Engineer: A tyrosine flanked by an arginine and an isoleucine marks this site, on the strands of a GRAM domain-containing protein from Paenibacillus. The target sequence, possibly a single domain, is MSWIAAQSYYKVERILTGTEMKAVKEPRQMLLYDGHLQTKRRSFPLDEVHDLSFRPMGEEGGILYVHTGHGVYAYTVPEDPAAFIEIFKQHTEAK

The starting helical minibinder is ELEKEFEKILKEFYEYAYAMAYYFYYIYKKGRKSSKESIKQFREFFKLFFKFVKEVKKNGFNKEALELFDKFINIMQD

Predicted complex (target, then binder):
């Protein structure tokens, strides 16, 4: 398998037990391939991806948004994905 | 504890609503039309959000509200 770049993200699942709520993180990866962006449940052809953007939430991480012709998809990232976004932009510019 | 997690849920909703509004504003500025799929995503997201708000207002934050939150968050999340 040959991807160009990888970005870690996670799925947050919340469990309510009595008066407590616990957040559990399931690790996942977003992979940039030559022609598509791959996540666990979705594949985005690059010609359908309008933009990748990041909004900080908390101290270190935040939400990476994939803006497509079919909608907006959110990925919770542990750190600023600026490097991944830059690689994406350079790759799509070269095509 | 529970209140802190509820605040995180509200901040997460705010971020997703902002992203949807920005997406449609950006598409409009570029002179593009929204797809039927993106309009459907928008409608379902806010439909479930308003159900969530109604449940919280009537009965407070409970298991039903959490289930509604999970449904509308899954529209945008993987």

Analyst: That tyrosine is target Y65, with R55 and I63 nearby. All structures and binding outcomes here are computed, not measured. Each mutant alters the binder and is compared with the baseline, the best design so far.

Engineer: What does Y22E do? Y22, on the first helix, only grazes target H67.

Analyst: Predicted affinity increases, so this becomes the baseline. E22 finds no stable partner, though binder Q77 gains a hydrogen bond to target K11. An acid may suit the basic surroundings, but local contacts don't explain the gain.

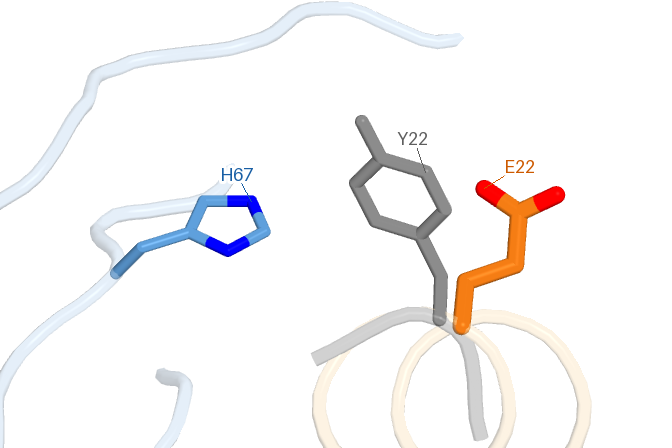
Y22E near target H67, with the old side chain gray, the new one orange and target residues blue. Here and below, any dashes link polar atoms that lie close in one sampled model; the discussion ignores those that don't recur across predictions.

Engineer: How about E5V+Q77W? E5 pairs with target R14 and rests on M21, while Q77, in the tail, hydrogen-bonds to target K11, R41 and R42.

Analyst: Predicted affinity decreases sharply. V5 keeps target M21 but cannot form the salt bridge. W77 lies against target I63, A74, Y75 and T76, giving up the bonds to R41 and R42. The added packing apparently fails to repay the lost polar contacts.

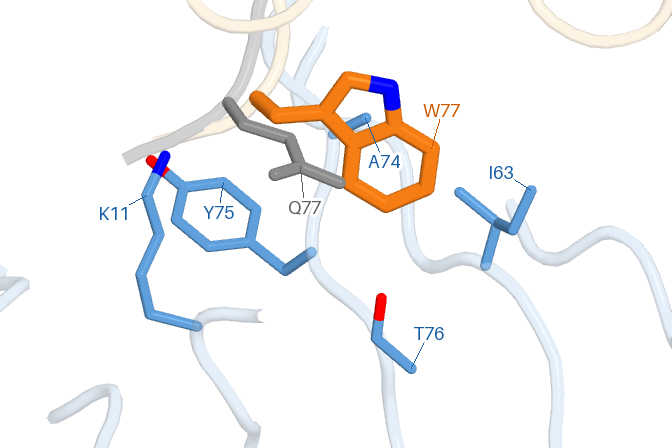
Q77W with target K11, I63, A74, Y75 and T76.

Engineer: And A19T+Y26K, both on the first helix? A19 sits against target Y65, and Y26 has no lasting contact.

Analyst: The pair is predicted to be advantageous and joins the baseline. T19 still meets target Y65 and adds hydrogen bonds to it and R55, while K26 just brushes target D51. Threonine's hydroxyl plausibly suits these polar neighbors, though neither mutation is tested alone.

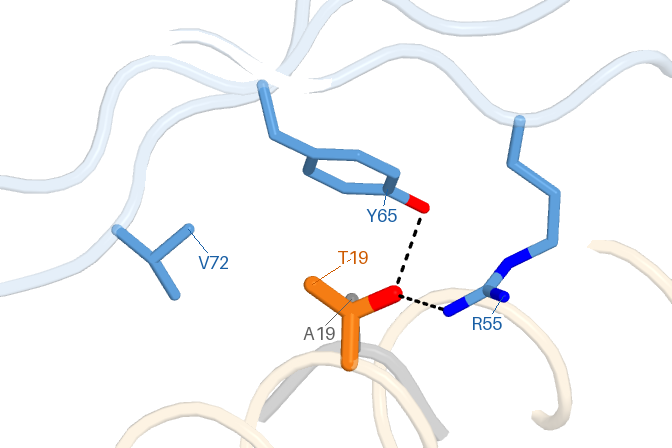
A19T with target R55, Y65 and V72.

Engineer: What about E1G+K11L? Neither the terminal E1 nor the binder's helical K11 holds a steady target contact.

Analyst: This is expected to enhance affinity, and both mutations carry forward. The new residues also stay clear of the target, while binder Q41 picks up packing against target G71. The contacts offer no clear explanation.

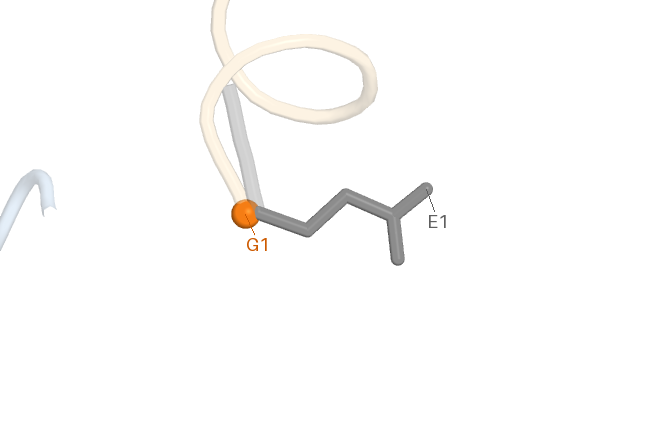
E1G, with no target residue close enough to draw.

Engineer: Take E37M+I73V. E37, on the second helix, leans on target H70, and I73, on the third, skims target K11.

Analyst: These are predicted to be very damaging. M37 still meets target H70, and V73 loses touch. Target R55 loses its bond to binder T19 and a salt bridge that E22 makes in the current baseline. Such distant changes suggest the helices shift.

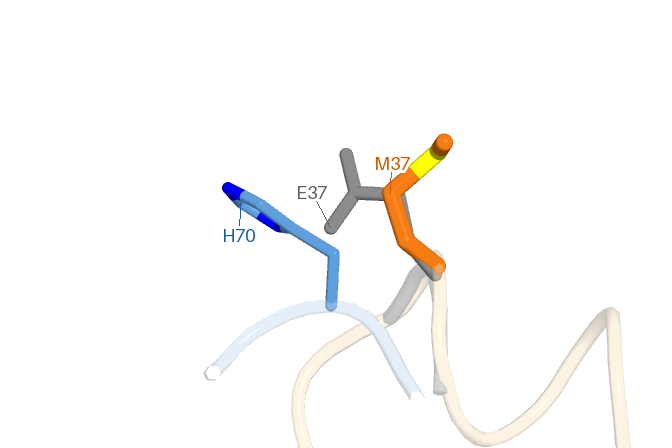
E37M beside target H70.

Engineer: What happens with L10S+S38A? L10 makes no regular target contact, and S38 shares a backbone hydrogen bond with target H70.

Analyst: A large decrease in affinity is predicted. A38 keeps that bond and packs against target H70, while S10 remains out of contact. Binder E5, T19 and Q77 lose polar links. Replacing a helical leucine with serine could weaken the binder's own fold.

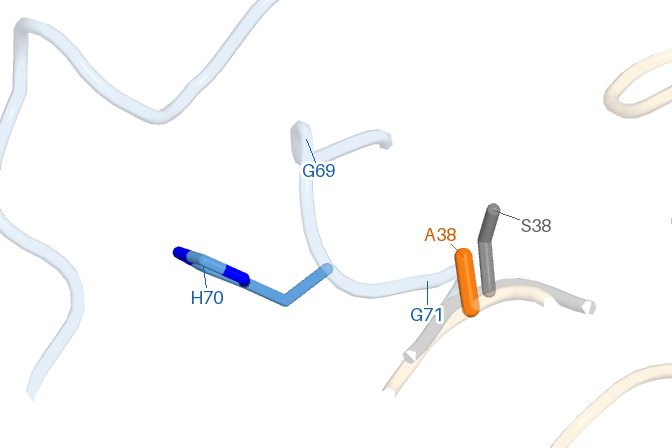
S38A with target G69, H70 and G71.

Engineer: Consider L66V+N74Y on the third helix. L66 lies against target R14, and N74 hydrogen-bonds to target K11 and R42.

Analyst: Predicted affinity decreases steeply. V66 touches target R14 and L16, and Y74 trades both old partners for target R41. Binder T19 and E22 also release target R55. The bulky ring may displace the helix end, or valine may fit the helix poorly.

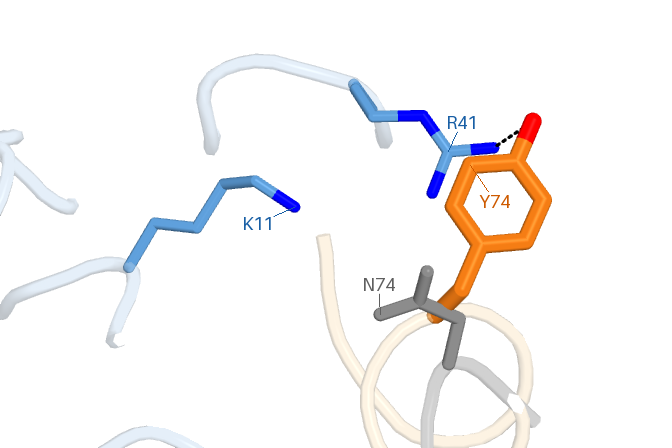
N74Y with target K11 and R41.

Engineer: And I9K+L66I? I9, on the first helix, lightly touches target R14, the residue L66 rests on.

Analyst: The mutant is expected to reduce affinity greatly. K9 puts a positive charge beside target R14, and I66 moves over to target M21. Repulsion is a likely contributor, but the lost leucine packing could matter too.

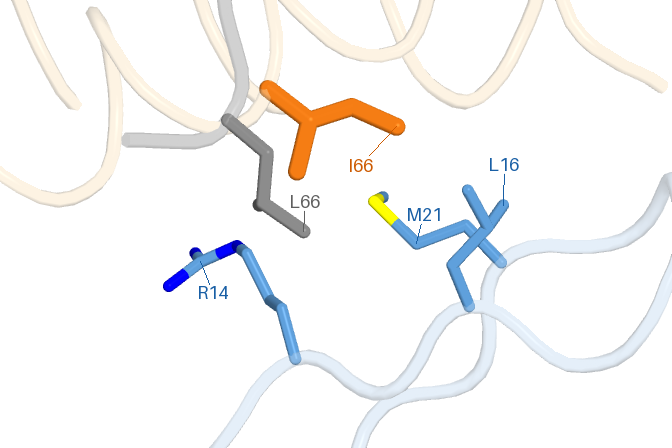
L66I with target R14, L16 and M21.

Engineer: How does Y18E+F69Y fare? Y18 lies along target R55, and F69 along target R14.

Analyst: It is predicted to be tolerated, with affinity about unchanged, so the baseline stays. E18 forms a salt bridge with target R55, and Y69 adds a hydrogen bond to target R14. Losses may offset these gains: binder T19 lets go of target R55, and binder M76 of target Y65.

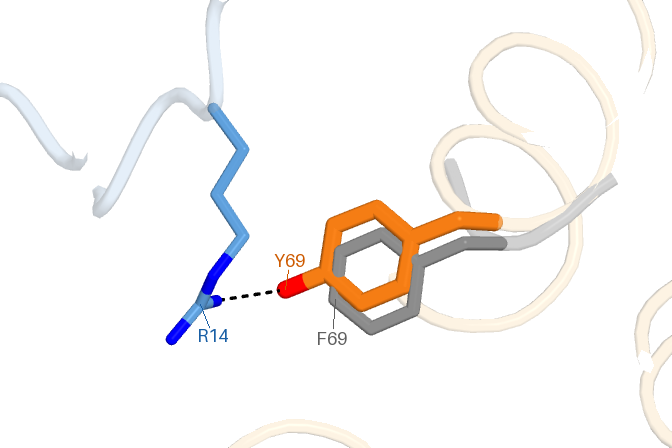
F69Y beside target R14.

Engineer: What about S38A alone, at the backbone bond to target H70?

Analyst: Predicted affinity decreases. The backbone bond survives, but binder E5, T19 and D78 lose polar links to target R14, R55 and Y75, respectively. Serine may help position the binder indirectly. The drop is smaller than with L10S+S38A, suggesting that L10S adds its own cost.

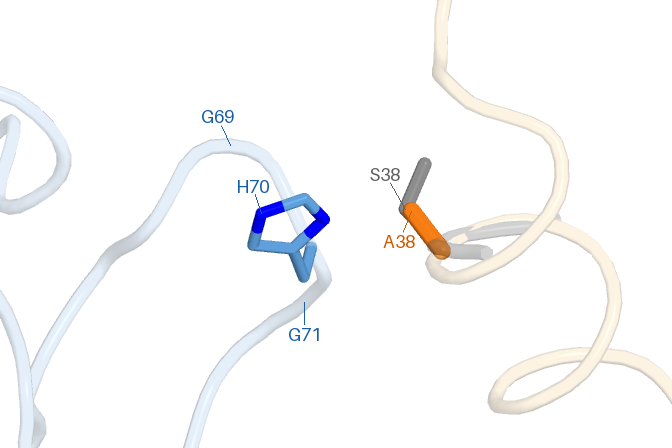
S38A alone, with target G69, H70 and G71.

Engineer: Now E15D+L66D. E15 touches target R55, M57, I63 and Y65, with a salt bridge to R55 and a hydrogen bond to Y65. L66 covers target R14.

Analyst: This is predicted to be severely damaging, and no reliable binding pose emerges, so new contacts can't be assigned. Aspartate may be too short to do glutamate's work, and it removes leucine's nonpolar surface. It also favors helices less than either.

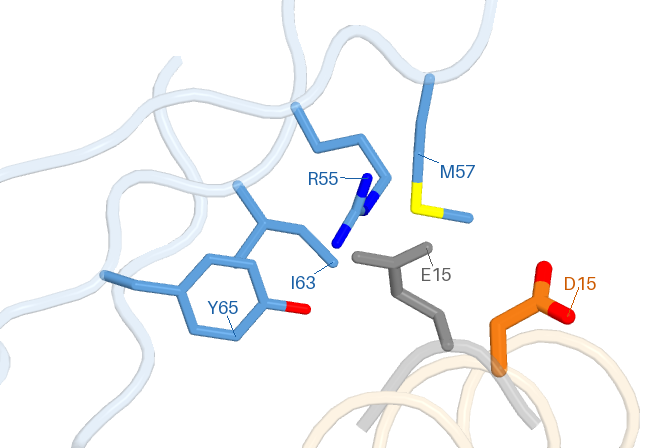
E15D laid onto the earlier design's pose, with target R55, M57, I63 and Y65.

Engineer: And E5I+Y23L? E5 has its salt bridge to target R14. Y23 hydrogen-bonds to the backbone of target T68 and G71 and lies over G71 and V72.

Analyst: Expected affinity decreases heavily. I5 touches target E20 and M21, and L23 retains only target V72. Both are purely nonpolar, so the missing salt bridge and backbone bonds are the likely cost, in unknown shares.

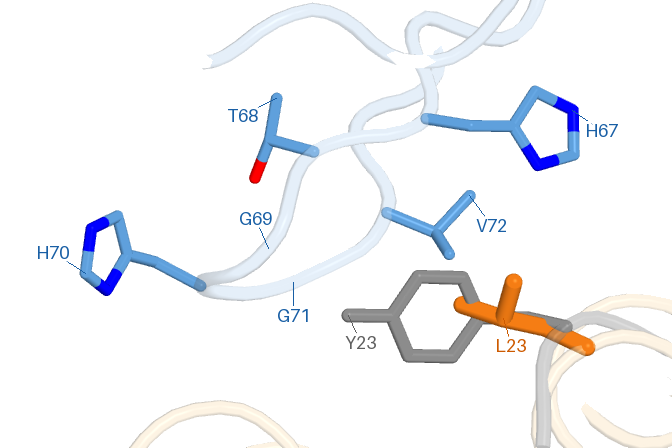
Y23L with target H67, T68, G69, H70, G71 and V72.

Engineer: What of T19V+Q77D? T19 hydrogen-bonds to target R55 and Y65, and Q77 to target K11 and R42.

Analyst: They are expected to reduce affinity. V19 has threonine's shape and still meets target Y65, but lacks the hydroxyl for either bond. D77 makes just a backbone bond to target R41, and binder E22 loses its salt bridge. Shape or complementary charge alone seems insufficient here.

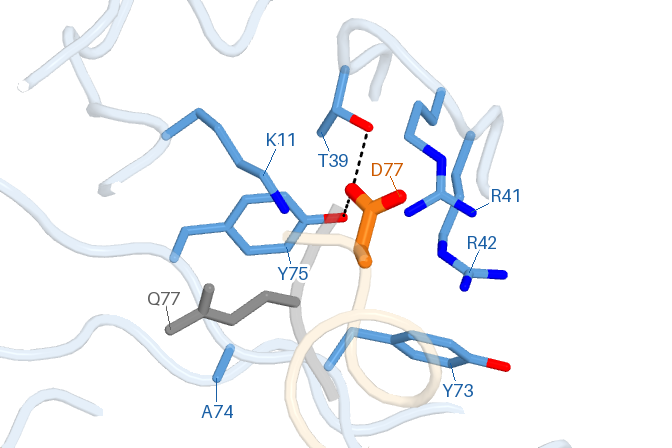
Q77D with target K11, T39, R41, R42, Y73, A74 and Y75.

Engineer: How about M76R? M76, ending the third helix, nestles against target Y65, V72 and A74, and makes a backbone hydrogen bond with A74.

Analyst: This single mutation is predicted to be highly damaging. R76 keeps the contacts with target A74 but leaves Y65 and V72, and binder E15 loses several contacts. This largely nonpolar patch probably accommodates methionine far better than a charged group.

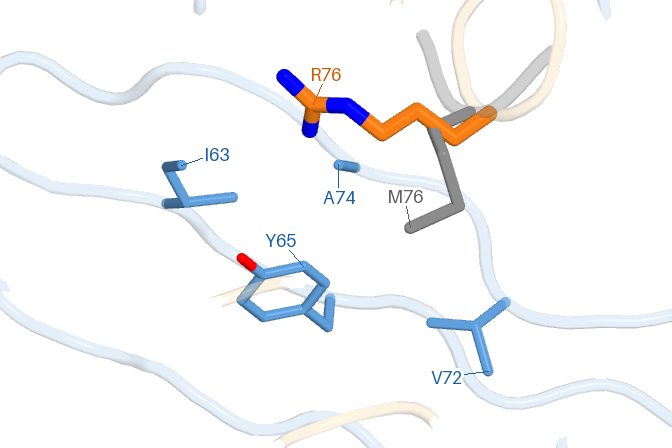
M76R with target I63, Y65, V72 and A74.

Engineer: Take Y16W+E37A. Y16 spans target I63, Y65 and A74, and E37 rests on target H70.

Analyst: Predicted affinity decreases by a wide margin. W16 hydrogen-bonds to target Y65 and V72 but leaves I63 and A74, while binder E15 loses packing on target I63 and Y65. The larger ring may crowd the center. A37 still touches target H70, yet losing that glutamate could also contribute.

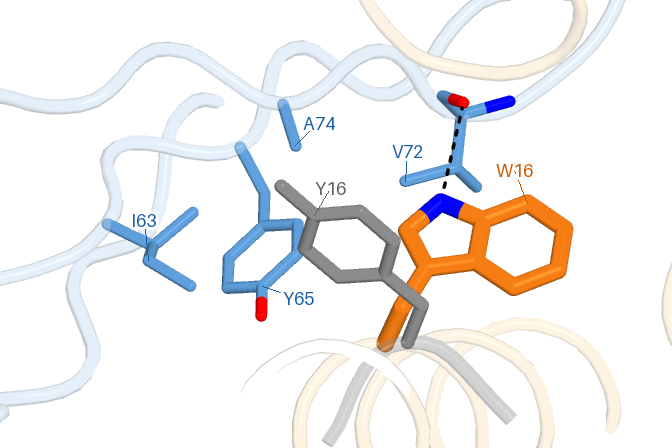
Y16W with target I63, Y65, V72 and A74.

Engineer: And T19M+Q41L? T19 bonds to target R55 and Y65. Q41, on the second helix, touches target G71 and hydrogen-bonds to the backbone of V72.

Analyst: The combination is expected to reduce affinity substantially. M19 packs against both partners without hydrogen bonding, and L41 only glances off target H70. Binder E22 also loses target R55. Nonpolar side chains probably leave the target's polar groups unsatisfied.

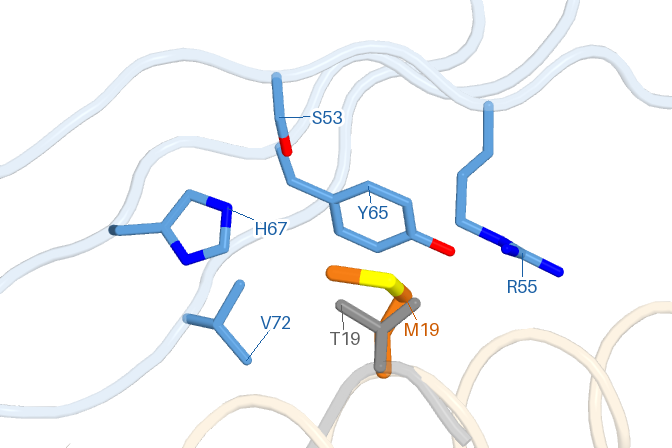
T19M with target S53, R55, Y65, H67 and V72.

Engineer: Which design comes out best overall?

Analyst: The one carrying E1G+K11L+A19T+Y22E+Y26K, with a confidently modelled interface and much higher predicted affinity than the start. Its sequence is GLEKEFEKILLEFYEYAYTMAEYFYKIYKKGRKSSKESIKQFREFFKLFFKFVKEVKKNGFNKEALELFDKFINIMQD

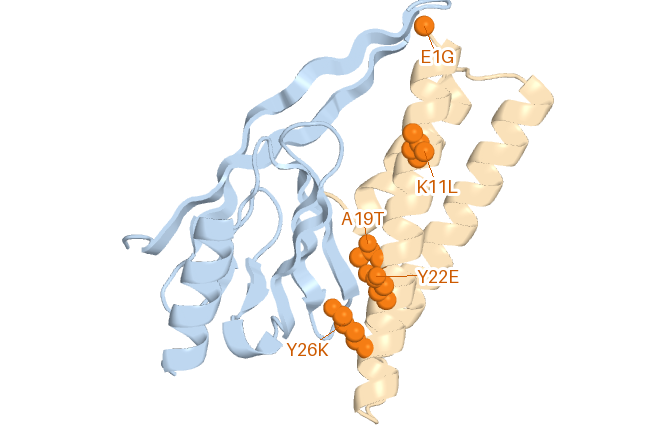
The final complex, with the target pale blue, the binder pale orange and side chains that differ from the start as orange spheres.

Engineer: What does this target want from a binder?

Analyst: The predictions favor a nonpolar center ringed by polar contacts. Binder Y16 and M76 cover the patch formed by target I63, Y65, V72 and A74. Beside them, a long acid at 15, a small hydroxyl side chain at 19 and an acid at 22 engage target R55, the first two also bonding to Y65.

Around target R14, they favor binder E5 and E12 for salt bridges, with leucine at 66 and an aromatic at 69 for packing. Binder Y23, S38 and Q41 hold the target backbone between T68 and V72. At the binder's tail, the amides N74 and Q77 reach target K11 and R42, while D78, never varied, pairs with target R28.

The predictions argue most directly against arginine at binder position 76 and alanine at 38. Paired mutations add more tentative warnings: avoid a positive charge beside target R14, a shorter acid at 15, extra bulk at 16, and nonpolar replacements for side chains that bond to the target.